# Nanobody replacements against a STAS/SEC14 domain-containing protein

The site on the STAS/SEC14 domain-containing protein of Adhaeribacter rhizoryzae consists largely of β-strands, with hydrophobic and charged residues side by side. A binder must cover the nonpolar surface without burying polar groups that lack a partner. All structures here, and all gains, losses and unchanged outcomes, are computed rather than measured.

Target sequence: MPLKIWKEEGRYLLMINTASIKLIFADEVLQISIDSTKSLLRLTWQQHPNSTDYRRGYQQAIQVALDTNTKYWLTDARQVLYLPFSDQHWMYAQLFPLLERGQLLKFAILMHPETFMTTDKAPLAENVAQPLSLKKPFTMDLFLDQPSALAWLLQDA

Starting nanobody: QVQLVESGGGLVQAGGSLRLSCAASGSLSKFVILGWYRQAPGKQRELVAVIIRGLATVYADSVEGRSTISSDNAKNTVYLQLSSLKPEDTAVYYCNAISRWSYNDPDPDDYWGQGTQVTVSS

Numbering runs sequentially along each chain, not by an antibody scheme. Each design is built from, and compared with, the best design so far.

## I98D

The binder's I98, in CDR3, has no steady target contact. Aspartate here is expected to reduce affinity greatly. No reliable pose emerges, and the contacts do not explain why.

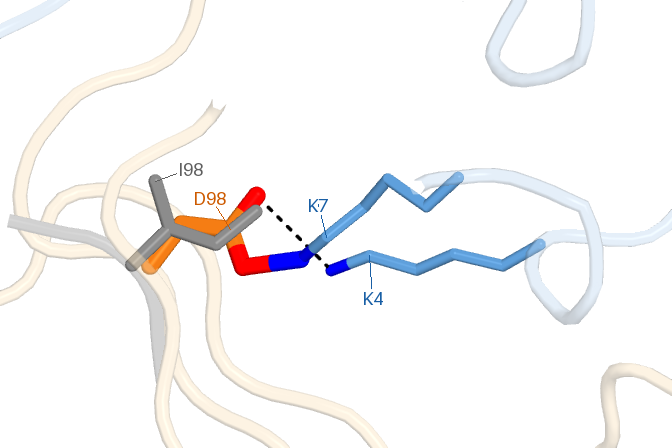
I98D near target K4 and K7, with the old side chain gray, the new one orange and target residues blue. Here and below, any dashes link polar atoms that lie close in one sampled model; the text follows the consensus of the predictions, so the two can differ.

## V32H

In CDR1, V32 rests against target A26 and D27. A large loss of affinity is predicted with histidine. The binder cannot be placed with confidence, perhaps because the ring is too bulky for this spot.

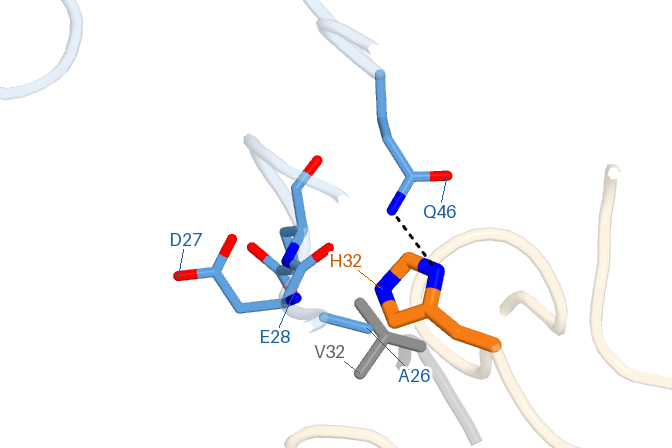
V32H beside target A26, D27, E28 and Q46.

## P106S

Serine replaces CDR3's P106, which touches target R11. Expected affinity hardly changes, and proline stays. S106 has no steady partner, while binder K30 gains contact with target E28 and binder L55 leaves target Q31. The R11 contact seems dispensable.

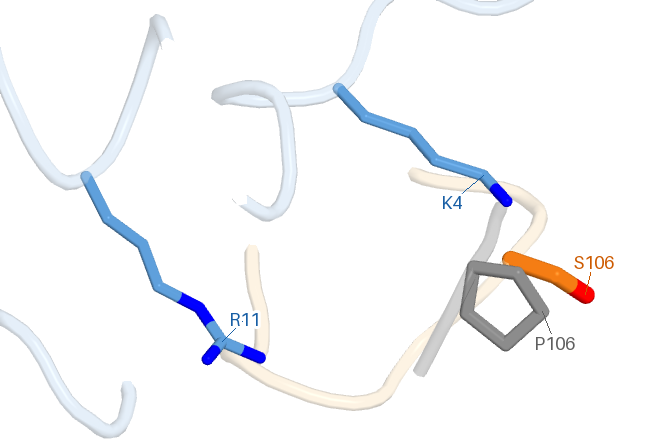
P106S with target K4 and R11.

## L55G and T57D

Both replacements are in CDR2, where L55 meets target Q31 and T57 has no steady partner. Together they are expected to reduce affinity sharply. No dependable pose results; losing leucine's nonpolar bulk or adding a charge could be responsible.

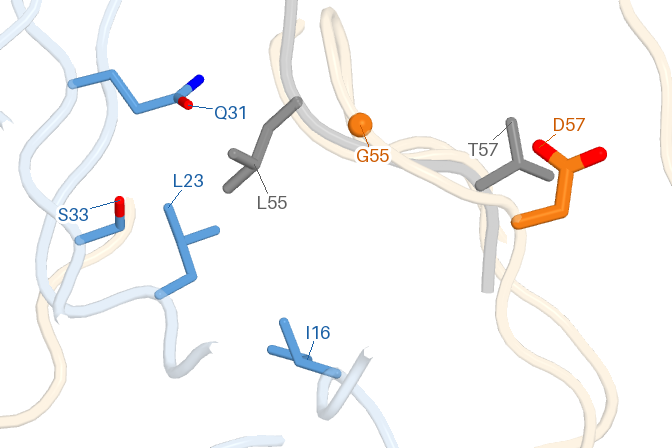
L55G and T57D near target I16, L23, Q31 and S33.

## K30Y, V32R, V58L and S99W

In CDR1, K30 grazes target E28 and V32 contacts target A26 and D27. CDR2's V58 touches target L3, and CDR3's S99 skims target A26 through E28. Predicted affinity falls steeply. The pose is uncertain; larger side chains may crowd the A26–E28 stretch, but no single replacement can be blamed.

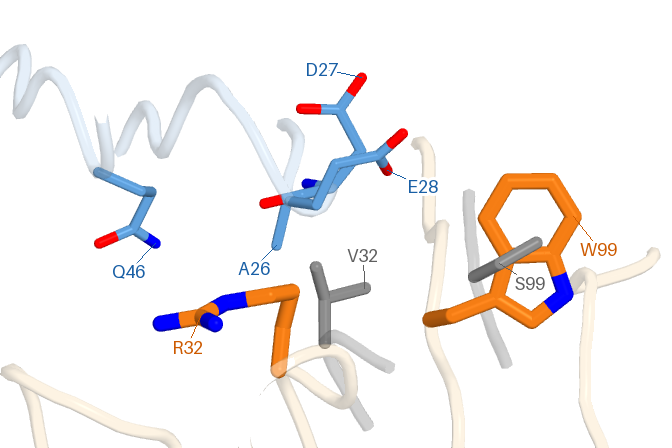
V32R and S99W around target A26, D27, E28 and Q46.

## V58R and W101N

Binder V58 touches target L3. CDR3's W101 lies against target L14 and L23 and forms a backbone-to-backbone hydrogen bond with target A26. This pair is expected to reduce affinity greatly. No convincing complex appears, plausibly because both replacements put polar groups against hydrophobic surface.

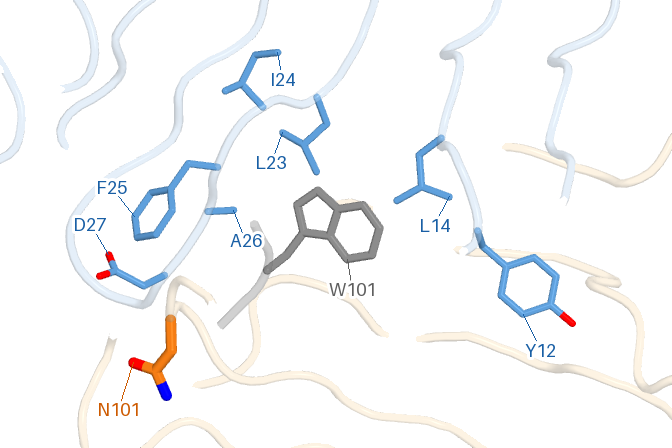
W101N laid onto the earlier design's pose, near target L14, L23 and A26.

## L55N

Asparagine replaces the CDR2 leucine that contacts target Q31. Modelled affinity drops sharply, leaving the starting nanobody as the best design so far. The binder finds no reliable pose. Since the two side chains are of broadly similar size, leucine's nonpolar character probably matters.

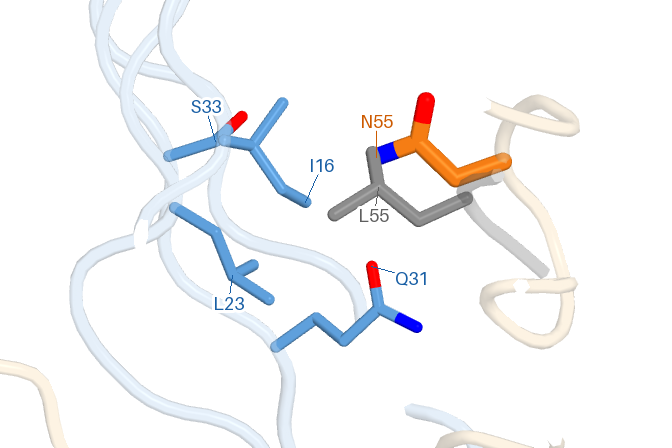
L55N with target I16, L23, Q31 and S33.

## W101Y and Y103I

In CDR3, W101 covers target L14 and L23, and Y103 lies on target K22 and I24. Their backbones pair with target A26 and I24, respectively. The replacements are expected to enhance affinity, and both carry forward.

Those contacts persist, while Y101 adds packing against target I16 and I24 and a hydrogen bond to the L14 backbone. Binder I33 gains target I16, and binder V58 leaves target L3. Tyrosine's hydroxyl may help by satisfying a backbone group amid nonpolar surface, although this design does not separate the replacements.

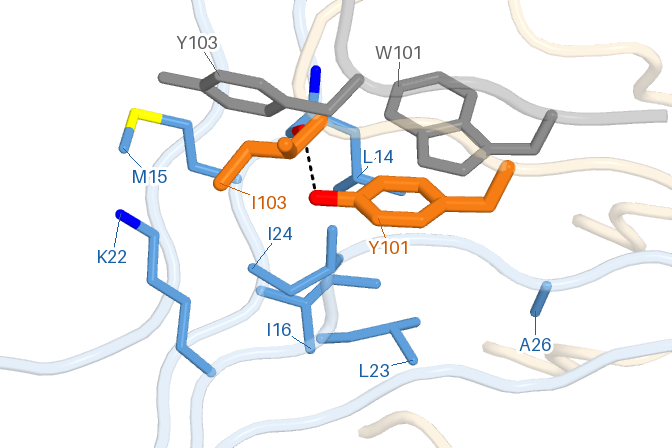
W101Y and Y103I among target L14, I16, K22, L23, I24 and A26.

## V32P

Proline replaces the CDR1 valine lying against target A26 and D27. Predicted affinity rises, making this the best design so far. P32 keeps both partners; binder Y101 gains target F25, and binder I33 loses target I16. Compact where histidine is bulky, proline may fit the space while stiffening the loop.

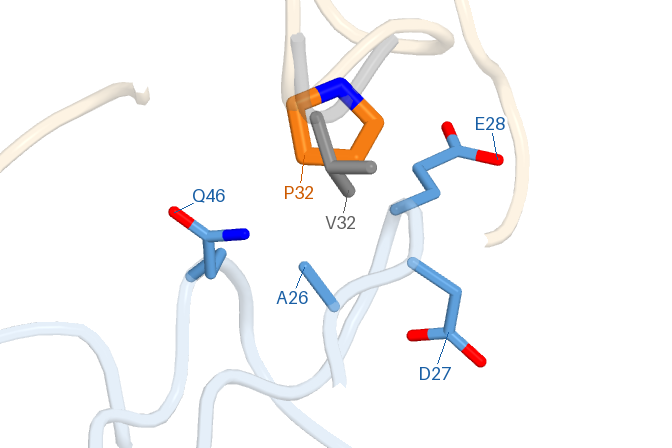
V32P near target A26 and D27, with the old binder laid onto the new pose.

## L55Y and P106F

Binder L55 now touches target I21, L23 and Q31, while binder P106 has no steady contact. The two aromatic replacements are expected to reduce affinity and are dropped.

Y55 contacts target I16, I21 and L23 and hydrogen-bonds to their backbones. F106 reaches target E8 and L13, while binder R100 loses target D27. The new contacts may not repay that loss or the cost of stripping water from polar groups.

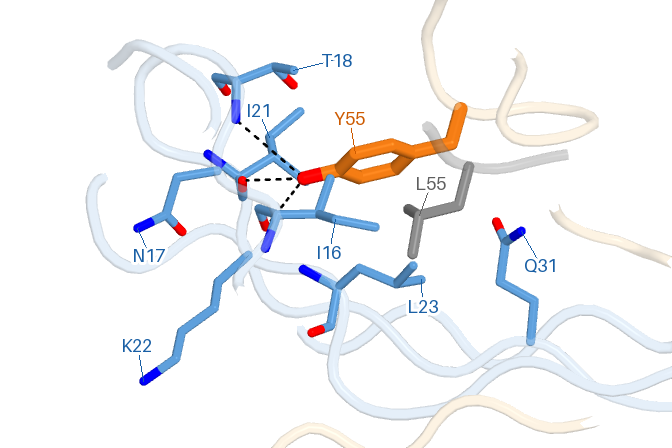
L55Y among target I16, I21, L23 and Q31.

## I103Y

Tyrosine returns to CDR3 in place of I103, which touches target K22 and I24. Affinity is expected to stay about level, so isoleucine remains.

The pose shifts. Y103 keeps these contacts and the backbone pairing with I24, reaches target M15 and hydrogen-bonds to K22, while binder Y101 loses target F25. This tie suggests that W101Y supplies the gain of the earlier pair.

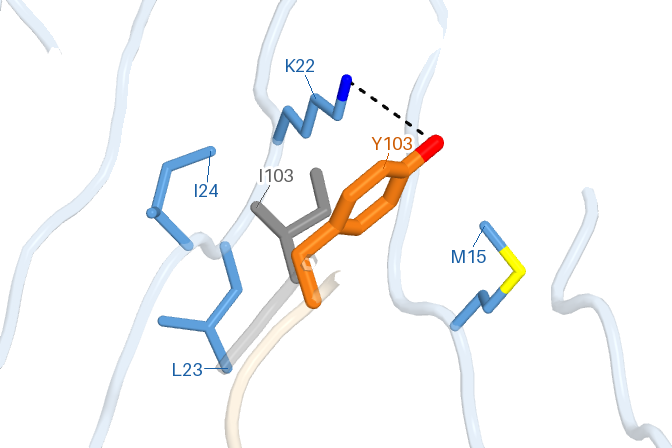
I103Y near target M15, K22 and I24, with the old binder laid onto the new pose.

## L55Y and I103S

Binder L55 sits against target I21, L23 and Q31, and binder I103 against target K22 and I24. Lower affinity is predicted, and neither replacement is kept.

In a shifted pose, Y55 adds target I16 and hydrogen-bonds to the I21 and L23 backbones. S103 retains packing and backbone pairing with I24 but loses K22. Both designs containing L55Y decline, hinting that tyrosine fits poorly, though neither isolates it.

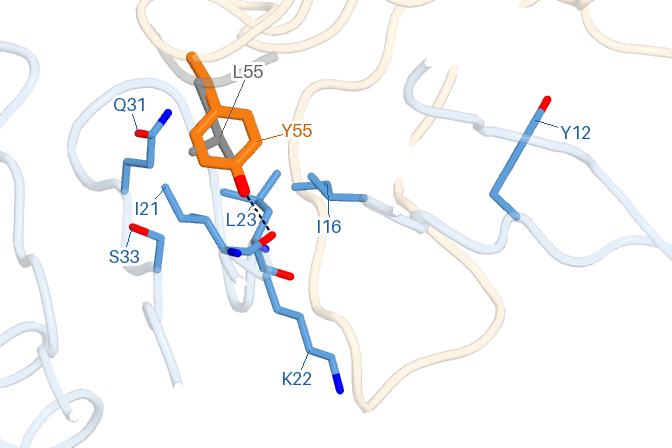
L55Y beside target I16, I21, L23 and Q31.

## K30R

CDR1's K30 only brushes target E28. Arginine leaves expected affinity essentially unchanged and is not adopted. It touches E28 just as lightly, probably because the same charge occupies the same peripheral spot.

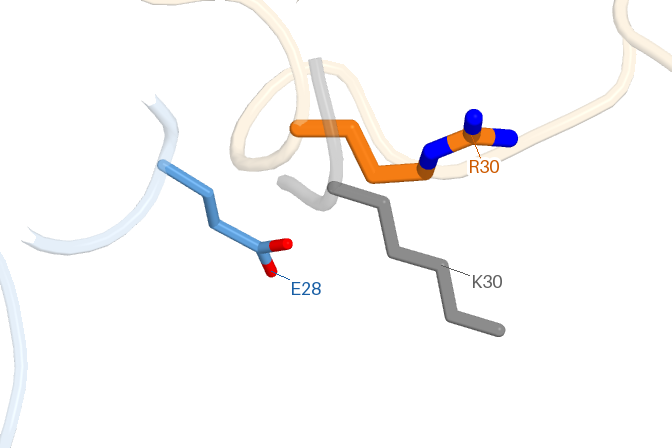
K30R beside target E28.

## G54N, A56G, V58I and S102D

In CDR2, G54, A56 and V58 currently lack steady contacts, and CDR3's S102 grazes target I24 and F25. The combination is expected to enhance affinity and becomes the best design so far.

The pose shifts: N54 hydrogen-bonds to target Q46, I58 reaches target L3, and D102 rests on target F25, while G56 has no steady partner. Any of these changes could contribute, so the credit belongs to the set.

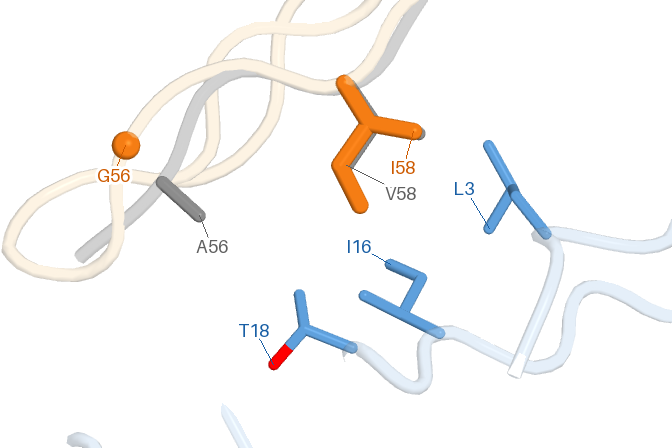
V58I and A56G near target L3, I16 and T18, with the old binder laid onto the new pose.

## S29A and Y101R

CDR1's S29 lightly touches target E28. Binder Y101 contacts target L14, I16, L23, I24 and F25, and hydrogen-bonds to the L14 and A26 backbones. A severe reduction in affinity is expected, and both replacements are discarded. No trustworthy pose remains. A charge in tyrosine's hydrophobic surroundings is the likelier cause, although S29A is not tested separately.

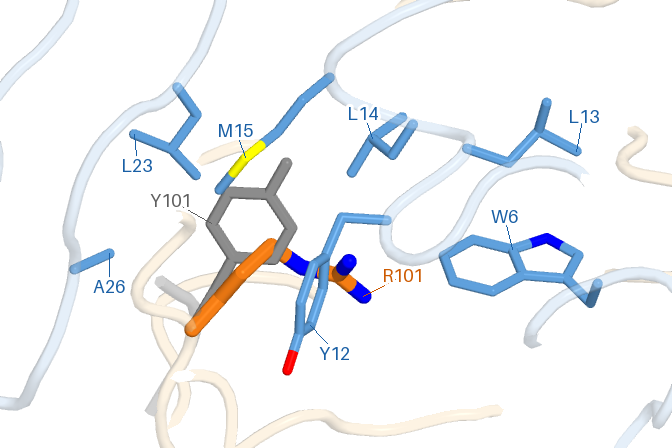
Y101R among target Y12, L14, L23 and A26.

## The final design and what the predictions favor

The best design overall carries V32P, G54N, A56G, V58I, W101Y, S102D and Y103I. Its interface is modelled with confidence, and its predicted affinity is far above that of the start.

Final sequence: QVQLVESGGGLVQAGGSLRLSCAASGSLSKFPILGWYRQAPGKQRELVAVIIRNLGTIYADSVEGRSTISSDNAKNTVYLQLSSLKPEDTAVYYCNAISRYDINDPDPDDYWGQGTQVTVSS

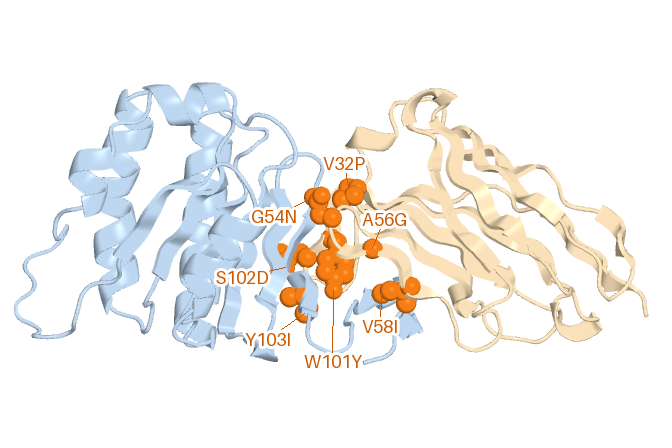
The final complex, with the target pale blue, the binder pale orange and side chains that differ from the start as orange spheres.

The predictions favor a CDR3 whose backbone pairs with target A26 and I24 through binder positions 101 and 103. Position 101 suits an aromatic ring, apparently best as tyrosine, which covers target L14 and L23 and also bonds to the L14 backbone. Position 103 accepts isoleucine or tyrosine against target K22 and I24.

Around this core, they favor compact proline at binder position 32 and nonpolar leucine at 55, supported by binder I52, R53 and R100. Binder N54, G56, I58 and D102 are favored as a group. They disfavor bulky polar residues at 32, asparagine at 55 and aspartate at 98, and probably also glycine or tyrosine at 55 and asparagine or arginine at 101.